# Mutating a minibinder against stage V sporulation protein S

The target is stage V sporulation protein S from Bacillota: MKGADNIVEMKIGSGTKNGEKIRGYAPRCGKSLCELLKQNGEINIKSMGGAATNNAVKAIAHAQNLLEEENLGLIADSFVFKTEHMIREDGAEVDGVLLQIHTKLVA

The starting binder is: NEKDKEVKITREELVSRLRAHGFKVTPRNERKYIGLVLILYAAYSEDGDREAIEKAIEEAKKELEEFNQ

Structure prediction before any mutation:
Amino acid sequence: MKGADNIVEMKIGSGTKNGEKIRGYAPRCGKSLCELLKQNGEINIKSMGGAATNNAVKAIAHAQNLLEEENLGLIADSFVFKTEHMIREDGAEVDGVLLQIHTKLVA
Amino acid sequence: NEKDKEVKITREELVSRLRAHGFKVTPRNERKYIGLVLILYAAYSEDGDREAIEKAIEEAKKELEEFNQ
Repeated sequence: MKGADNIVEMKIGSGTKNGEKIRGYAPRCGKSLCELLKQNGEINIKSMGGAATNNAVKAIAHAQNLLEEENLGLIADSFVFKTEHMIREDGAEVDGVLLQIHTKLVA
Repeated sequence: NEKDKEVKITREELVSRLRAHGFKVTPRNERKYIGLVLILYAAYSEDGDREAIEKAIEEAKKELEEFNQ
């Protein structure tokens, strides 16, 4: 999926499904990121919230390890920080924090 | 929509901001310090402006100082 800048996006979530942790979630994300970087040269990673962002950081570390086995690398060269403020119908404020990490393959 | 705050920062600028706050950033620890700031921003920030990034950096510094005491 390409975003507004025509860069392929990869969403990384909290790593839970039905309230249970997904086994090996961050390593799987890292493997996917590694493959996508080899295919596309660059990938925008999107995460919402603290748990998802922790997984994104771990996934980058895993992807770096995998790429190094092939004498390649990655660099995370820019970050977009966005807070979305929403007011529910009952008047309560709800905040979401979106982080976008631009990653590039390094040969 | 345009009411949401958004800040774009490069890796180089973020490292510069980390150093300005007293971090000794090297190639070996850069990713760890950046990762900590990203996690703290995403977990605790209520604003999406540059002040929120600066607050996340200071919070990271406090956590590391508390660990060493």

All structures and outcomes here are computed, so even the most plausible effect on binding remains unmeasured.

## The second helix and the strand beside it

The first mutant combines Tyr41→Met and Ala42→Ser in the binder's second helix, and it ranks better than the start. Met41 keeps the tyrosine's contact with the target's Phe81 but gives up Val97. Ala42 simply rested against the target's Thr53, whereas Ser42 also hydrogen-bonds to it and reaches Gly49. A small hydroxyl plausibly suits this close approach to the target's helix, although the two mutations share the credit. This becomes the running best.

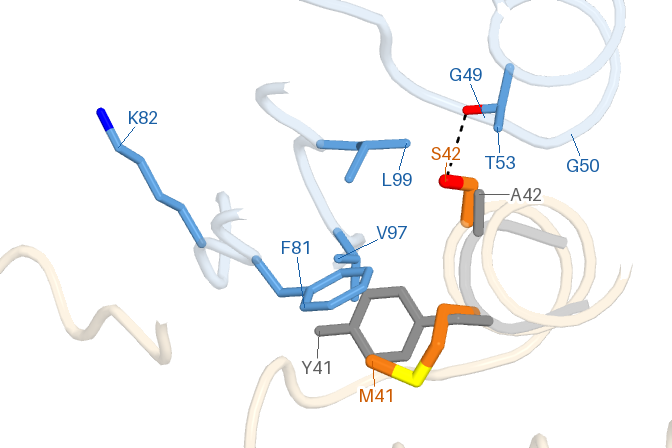
Tyr41→Met and Ala42→Ser near the target's Gly49, Thr53 and Phe81, with old side chains gray, new ones orange and target residues blue. Dashes in these pictures mark polar contacts in a single prediction; some don't hold up in repeat predictions, and the text doesn't count them.

With Lys5→Trp, Ile9→Trp, Ser42→Leu and Asp47→His, predicted affinity falls sharply. Trp5 spreads over the target's Phe81, Lys82, Thr83 and Val97, but Trp9 trades side-chain packing on Phe79 for Phe81, and Leu42 cannot hydrogen-bond to Thr53. His47 makes no lasting contact, and the binder's Arg31 and Ile39 lose the target's Ala61 and Thr53, respectively. The added bulk may unseat the second helix.

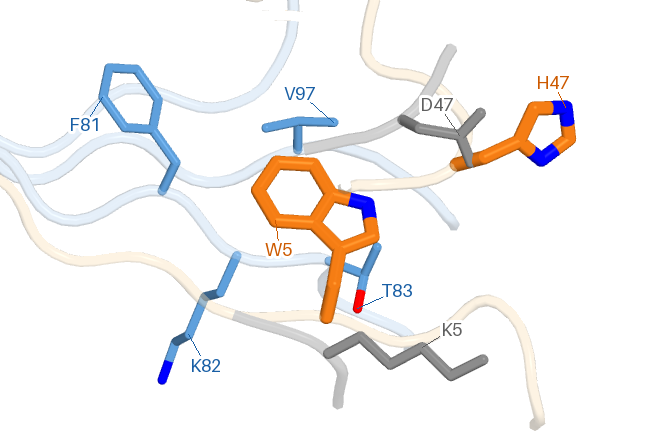
Lys5→Trp and Asp47→His by the target's Phe81, Lys82, Thr83 and Val97, with the old binder laid onto the new pose.

Lys8→Thr with Glu46→Lys is computed to be favorable, and both are carried forward. The contacts offer no explanation: binder position 8 lies against the target's Val80 either way, and position 46 still only grazes Thr83 and the stretch from Asp95 to Val97. Threonine's preference for strands could help, as could a positive charge near the target's Asp95.

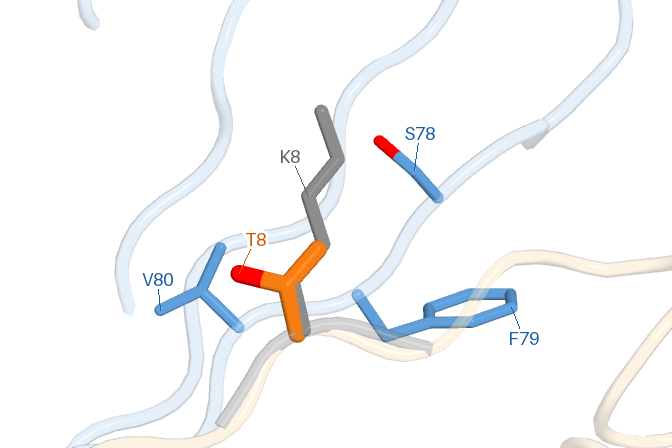
Lys8→Thr beside the target's Ser78, Phe79 and Val80.

The mutant carrying Lys3→Ser, Val7→Gln, Met41→Lys and Ala43→Lys ranks far worse than the running best. Ser3 lets go of the target's His85, and Gln7 keeps the backbone pairing with Phe81 but no longer packs against its ring. Lys41 does touch that ring, bringing a charge to a nonpolar patch, while Lys43 finds no stable partner. The binder's Ser42 also loses its hydrogen bond to the target's Thr53, so the cost may be spread across several sites.

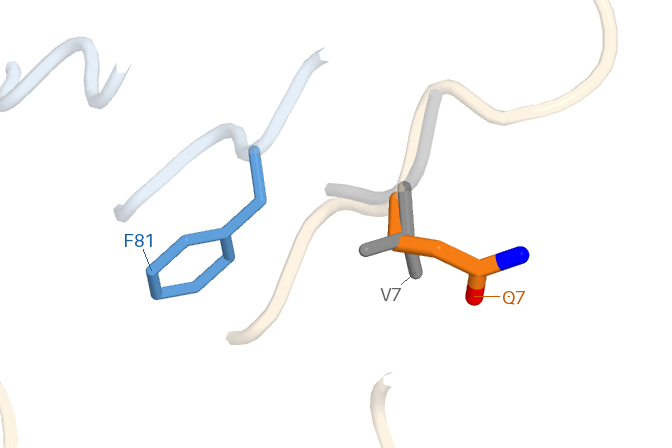
Val7→Gln next to the target's Phe81.

## The N-terminal loop and strand pairing

Lys5→Gly and Leu64→Val leave the ranking essentially unchanged, and neither is kept. Glycine preserves the hydrogen bonds to the target's Thr83, as expected for bonds made through the binder's main chain. Position 64, in the binder's third helix, stays away from the interface.

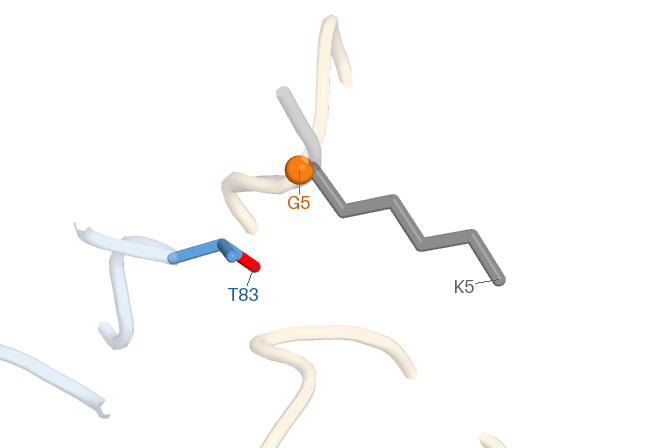
Lys5→Gly beside the target's Thr83.

Pairing Glu2→Ser with Val7→Asp is computed to be strongly unfavorable. Binder position 2 has no lasting contact before or after, which points to Asp7. It loses both the backbone pairing and the packing with the target's Phe81, and the binder's Lys5 and Glu6 come away from Thr83 and Lys82. Like glutamine, aspartate is a poor partner for an aromatic ring, and it is also a weak strand former, which may explain why the neighbors loosen too.

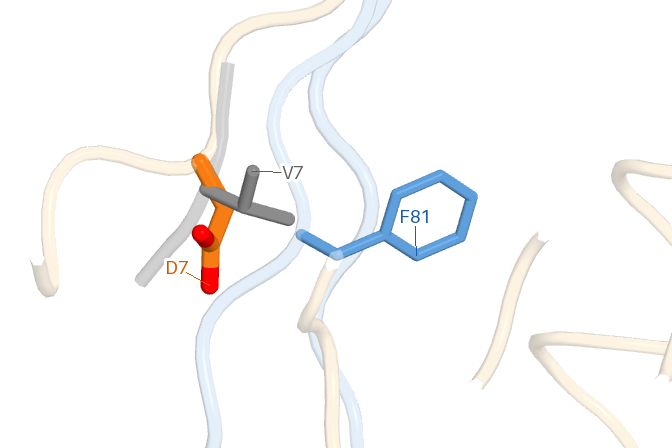
Val7→Asp next to the target's Phe81.

## Around the target's Phe81 and Thr53

Predicted affinity drops steeply with Lys46→Glu and Ile53→His. The binder's Ile53, in its third helix, lay against the target's Phe81; histidine touches Gly50 instead, and Glu46 loses even its glancing contacts. The binder's Val7 also leaves Phe81, and its Lys55 ends up near the target's like-charged Lys21. I read this as a shift in pose once the nonpolar cluster around Phe81 is disturbed, though the charge reversal may contribute.

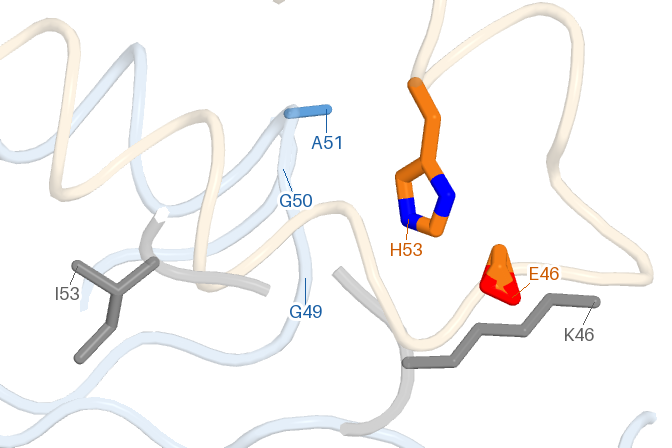
Ile53→His and Lys46→Glu with the target's Gly49, Gly50 and Ala51, the old binder laid onto the new pose.

Next come Glu6→Ser, Met41→Phe, Ser42→His and Lys46→Glu, which together rank much worse. Phe41 adds the target's Val97, and His42 adds Gly50 and Val97 while still hydrogen-bonding to Thr53, so that bond alone is no guarantee. Meanwhile Ser6 gives up the target's Val80, Glu46 only brushes Thr83, and the binder's Val7 and Ile39 lose Phe81 and Thr53, respectively. Two rings side by side may wedge the surrounding contacts apart.

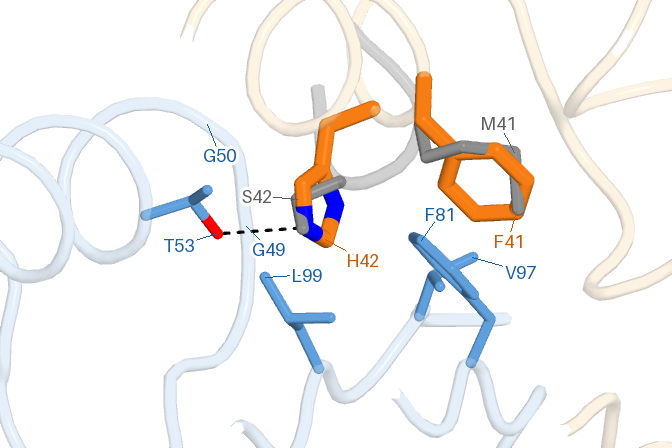
Met41→Phe and Ser42→His among the target's Gly49, Gly50, Thr53, Phe81 and Val97.

The combination of Glu2→Ser, Lys3→Phe, Ile34→Leu and Gly48→Tyr ranks far below the running best. No reliable binding pose emerges, so the new contacts cannot be read. Previously the binder's Lys3 engaged the target's His85, Ile34 sat on Phe79, and the Gly48 backbone bonded to Thr83. Tyrosine may be too large for that loop position, but nothing singles it out.

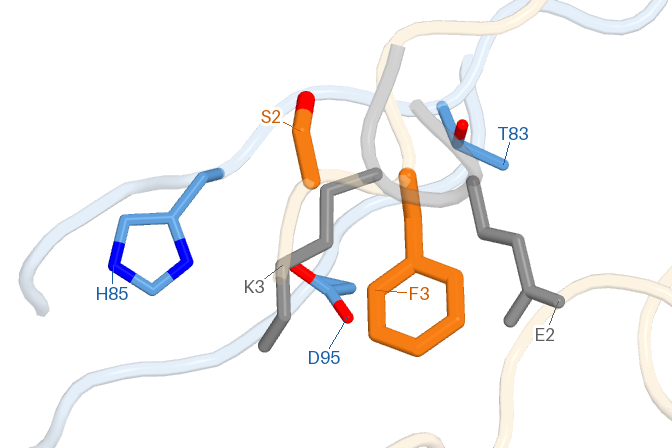
Lys3→Phe and Glu2→Ser, shown with the target's Thr83, His85 and Asp95.

Lys5→Arg, Ser42→Met, Ala43→Ile and Lys46→Arg are computed to be unfavorable as a group. Met42 reaches widely, to the target's Met48, Phe81 and Val97 through Leu99, but forfeits the hydrogen bond to Thr53. Arg5 keeps its backbone pairing with the target's Thr83, and Ile43 and Arg46 remain peripheral. The binder's Val7 and Ile53 both lose the target's Phe81. As with leucine and histidine, a larger residue at 42 seems to gain contacts at the expense of others.

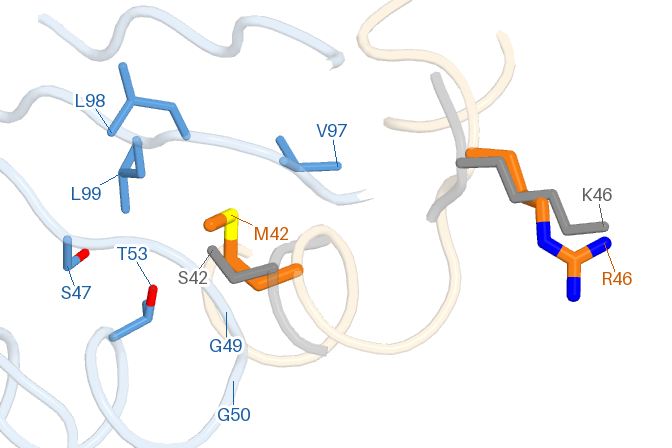
Ser42→Met and Lys46→Arg near the target's Gly49, Thr53, Val97 and Leu99.

## The loops near the target's Thr83 and His85

Predicted affinity falls with Lys3→Asp and Lys5→Tyr. Asp3 loses both the packing and the backbone hydrogen bond that lysine made with the target's His85. Tyr5 stays paired with the target's Thr83, though an additional hydrogen bond there disappears. Since binder position 5 tolerates glycine, losing Lys3 is the likelier cause, but a cost from tyrosine's bulk cannot be excluded.

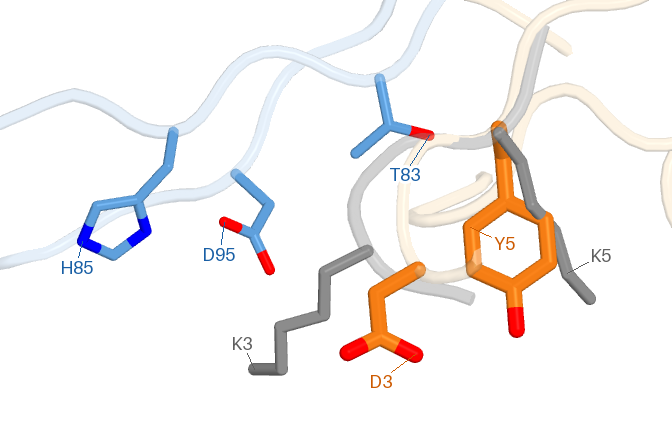
Lys3→Asp and Lys5→Tyr by the target's Thr83, His85 and Asp95.

A mutant with Asn1→Ser, Ile39→Val, Ser45→Ala and Gly48→Ala ranks better and becomes the running best. Ala48 retains the backbone bond to the target's Thr83 and now packs against Phe81 and Lys82. Val39 holds the target's Thr53 and Asn54 while releasing Val57. Ser1 makes no lasting contact, Ala45 scarcely any, and the binder's Lys5 gives up its extra bond to Thr83. A methyl group filling a small gap at 48 is an appealing explanation, but it is never tested alone.

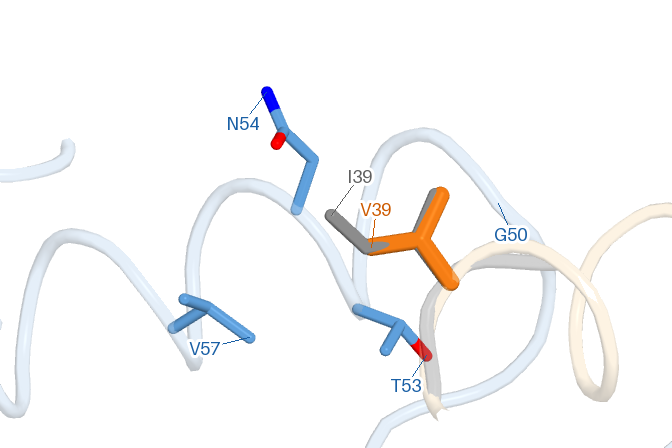
Ile39→Val facing the target's Gly50, Thr53, Asn54 and Val57.

Asp47→Lys with Ile53→Leu is computed to be roughly neutral and is not adopted. Leu53 still packs on the target's Phe81, unlike the earlier histidine, suggesting that aliphatic character matters more than exact shape. Lys47 only skims the target's Thr83 and Val97. The binder's Lys3 and Val7 lose their packing on His85 and Phe81, with no evident net cost.

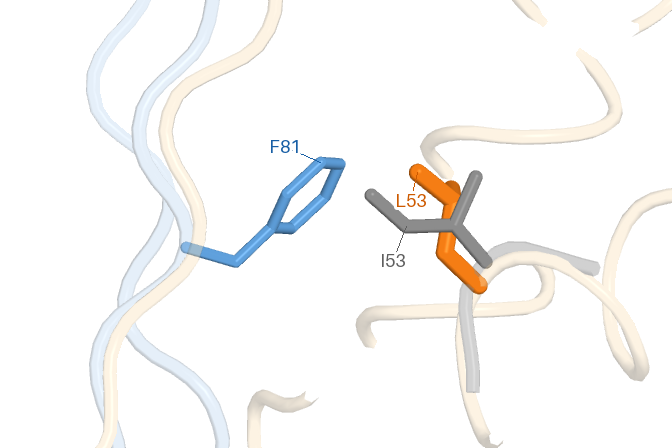
Ile53→Leu against the target's Phe81.

Predicted affinity holds about level for Lys5→Gly and Asp47→Lys, so the running best stands. Gly5 keeps the pairing with the target's Thr83 and regains the extra hydrogen bond, while the binder's Lys3 stops packing on His85. Position 47 stays at the rim, apparently indifferent to the sign of its charge.

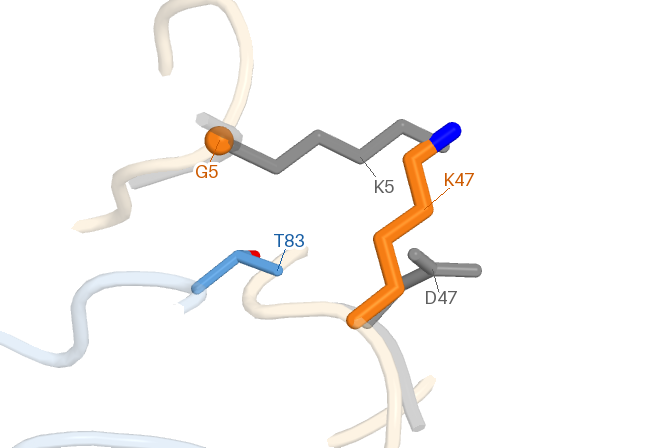
Lys5→Gly and Asp47→Lys around the target's Thr83.

## The target's Phe79 and the interface rim

Thr8→Glu and Ile9→Gln bring a large fall in predicted affinity. This mutant has no dependable pose, so only the old contacts are informative: Thr8 lay on the target's Val80, and Ile9 both paired with Phe79 and packed against it. Position 8 has already accommodated a long, charged lysine, which makes me suspect the loss of Ile9 more. Both glutamine here and tryptophan earlier may fit that site poorly, though neither is tried alone.

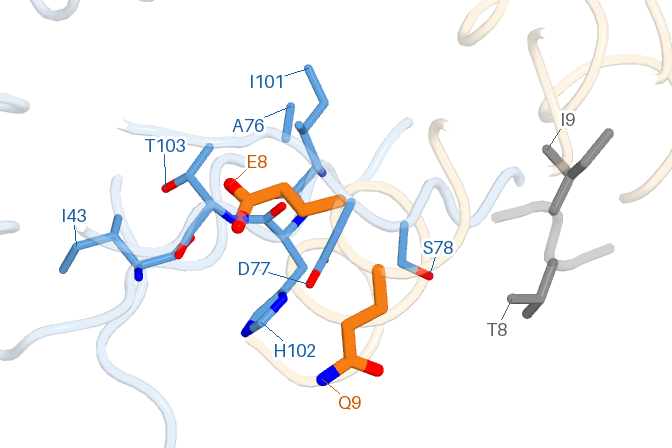
Thr8→Glu and Ile9→Gln laid onto the earlier design's pose, with the target's Ala76, Asp77, Ser78 and Ile101.

With Lys5→Gly and Arg31→Asn, the design ranks about the same, and the mutations are set aside. Gly5 again preserves the pairing with the target's Thr83, and Asn31, like the arginine, merely brushes Gln64. The binder's Arg11 gains a hydrogen bond to the backbone of the target's Ala76, while Lys3 loses its packing on His85. These small exchanges seem to matter little.

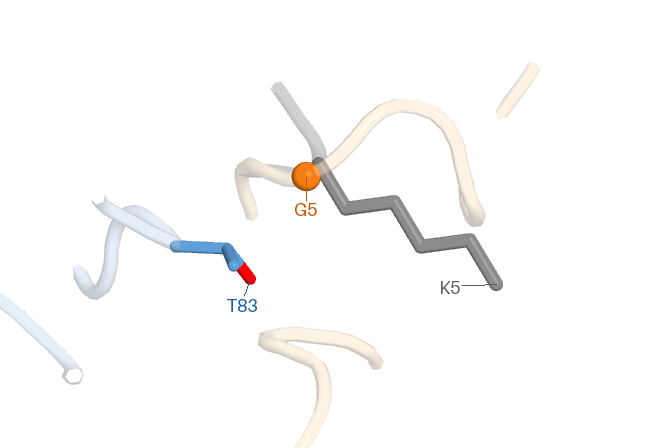
Lys5→Gly next to the target's Thr83.

## What the target wants from a binder

The best design overall carries Asn1→Ser, Lys8→Thr, Ile39→Val, Tyr41→Met, Ala42→Ser, Ser45→Ala, Glu46→Lys and Gly48→Ala. It ranks far better than the start, and its interface is predicted with confidence.

Its sequence is: SEKDKEVTITREELVSRLRAHGFKVTPRNERKYIGLVLVLMSAYAKDADREAIEKAIEEAKKELEEFNQ

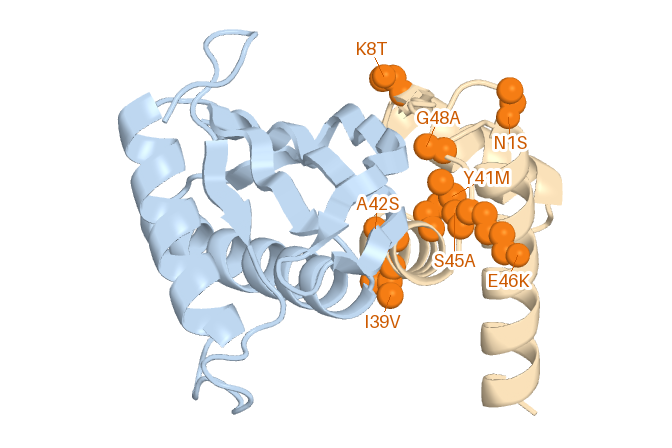
The final complex, with the target pale blue, the binder pale orange and side chains that differ from the start as orange spheres.

The predictions favor a binder that pairs along the target's exposed strand, with the backbones of binder residues 5, 7, 9 and 11 bonding to the target's Thr83, Phe81, Phe79 and Asp77, respectively. Nonpolar side chains then cover the target's two phenylalanines: the binder's Ile9, Leu14, Ile34 and Leu38 on Phe79, and its Val7, Leu38, Met41, Ala48 and Ile53 on Phe81, with leucine also tolerated at 53.

Against the target's helix, the favored design places a modest valine at 39 and a small hydrogen-bonding serine at 42, both on the target's Thr53. Lysine appears worth keeping at binder positions 3 and 46, whereas 5, 31 and 47 accept some substitution.

The predictions argue against polar or charged residues at binder positions 7, 9 and 53, and against bulk at 42 and perhaps 9 and 48. Since every mutant changes several residues, these preferences are inferences, but they point the same way: extra contacts are not expected to help if they disturb the strand pairing or the packing on the target's phenylalanines and helix.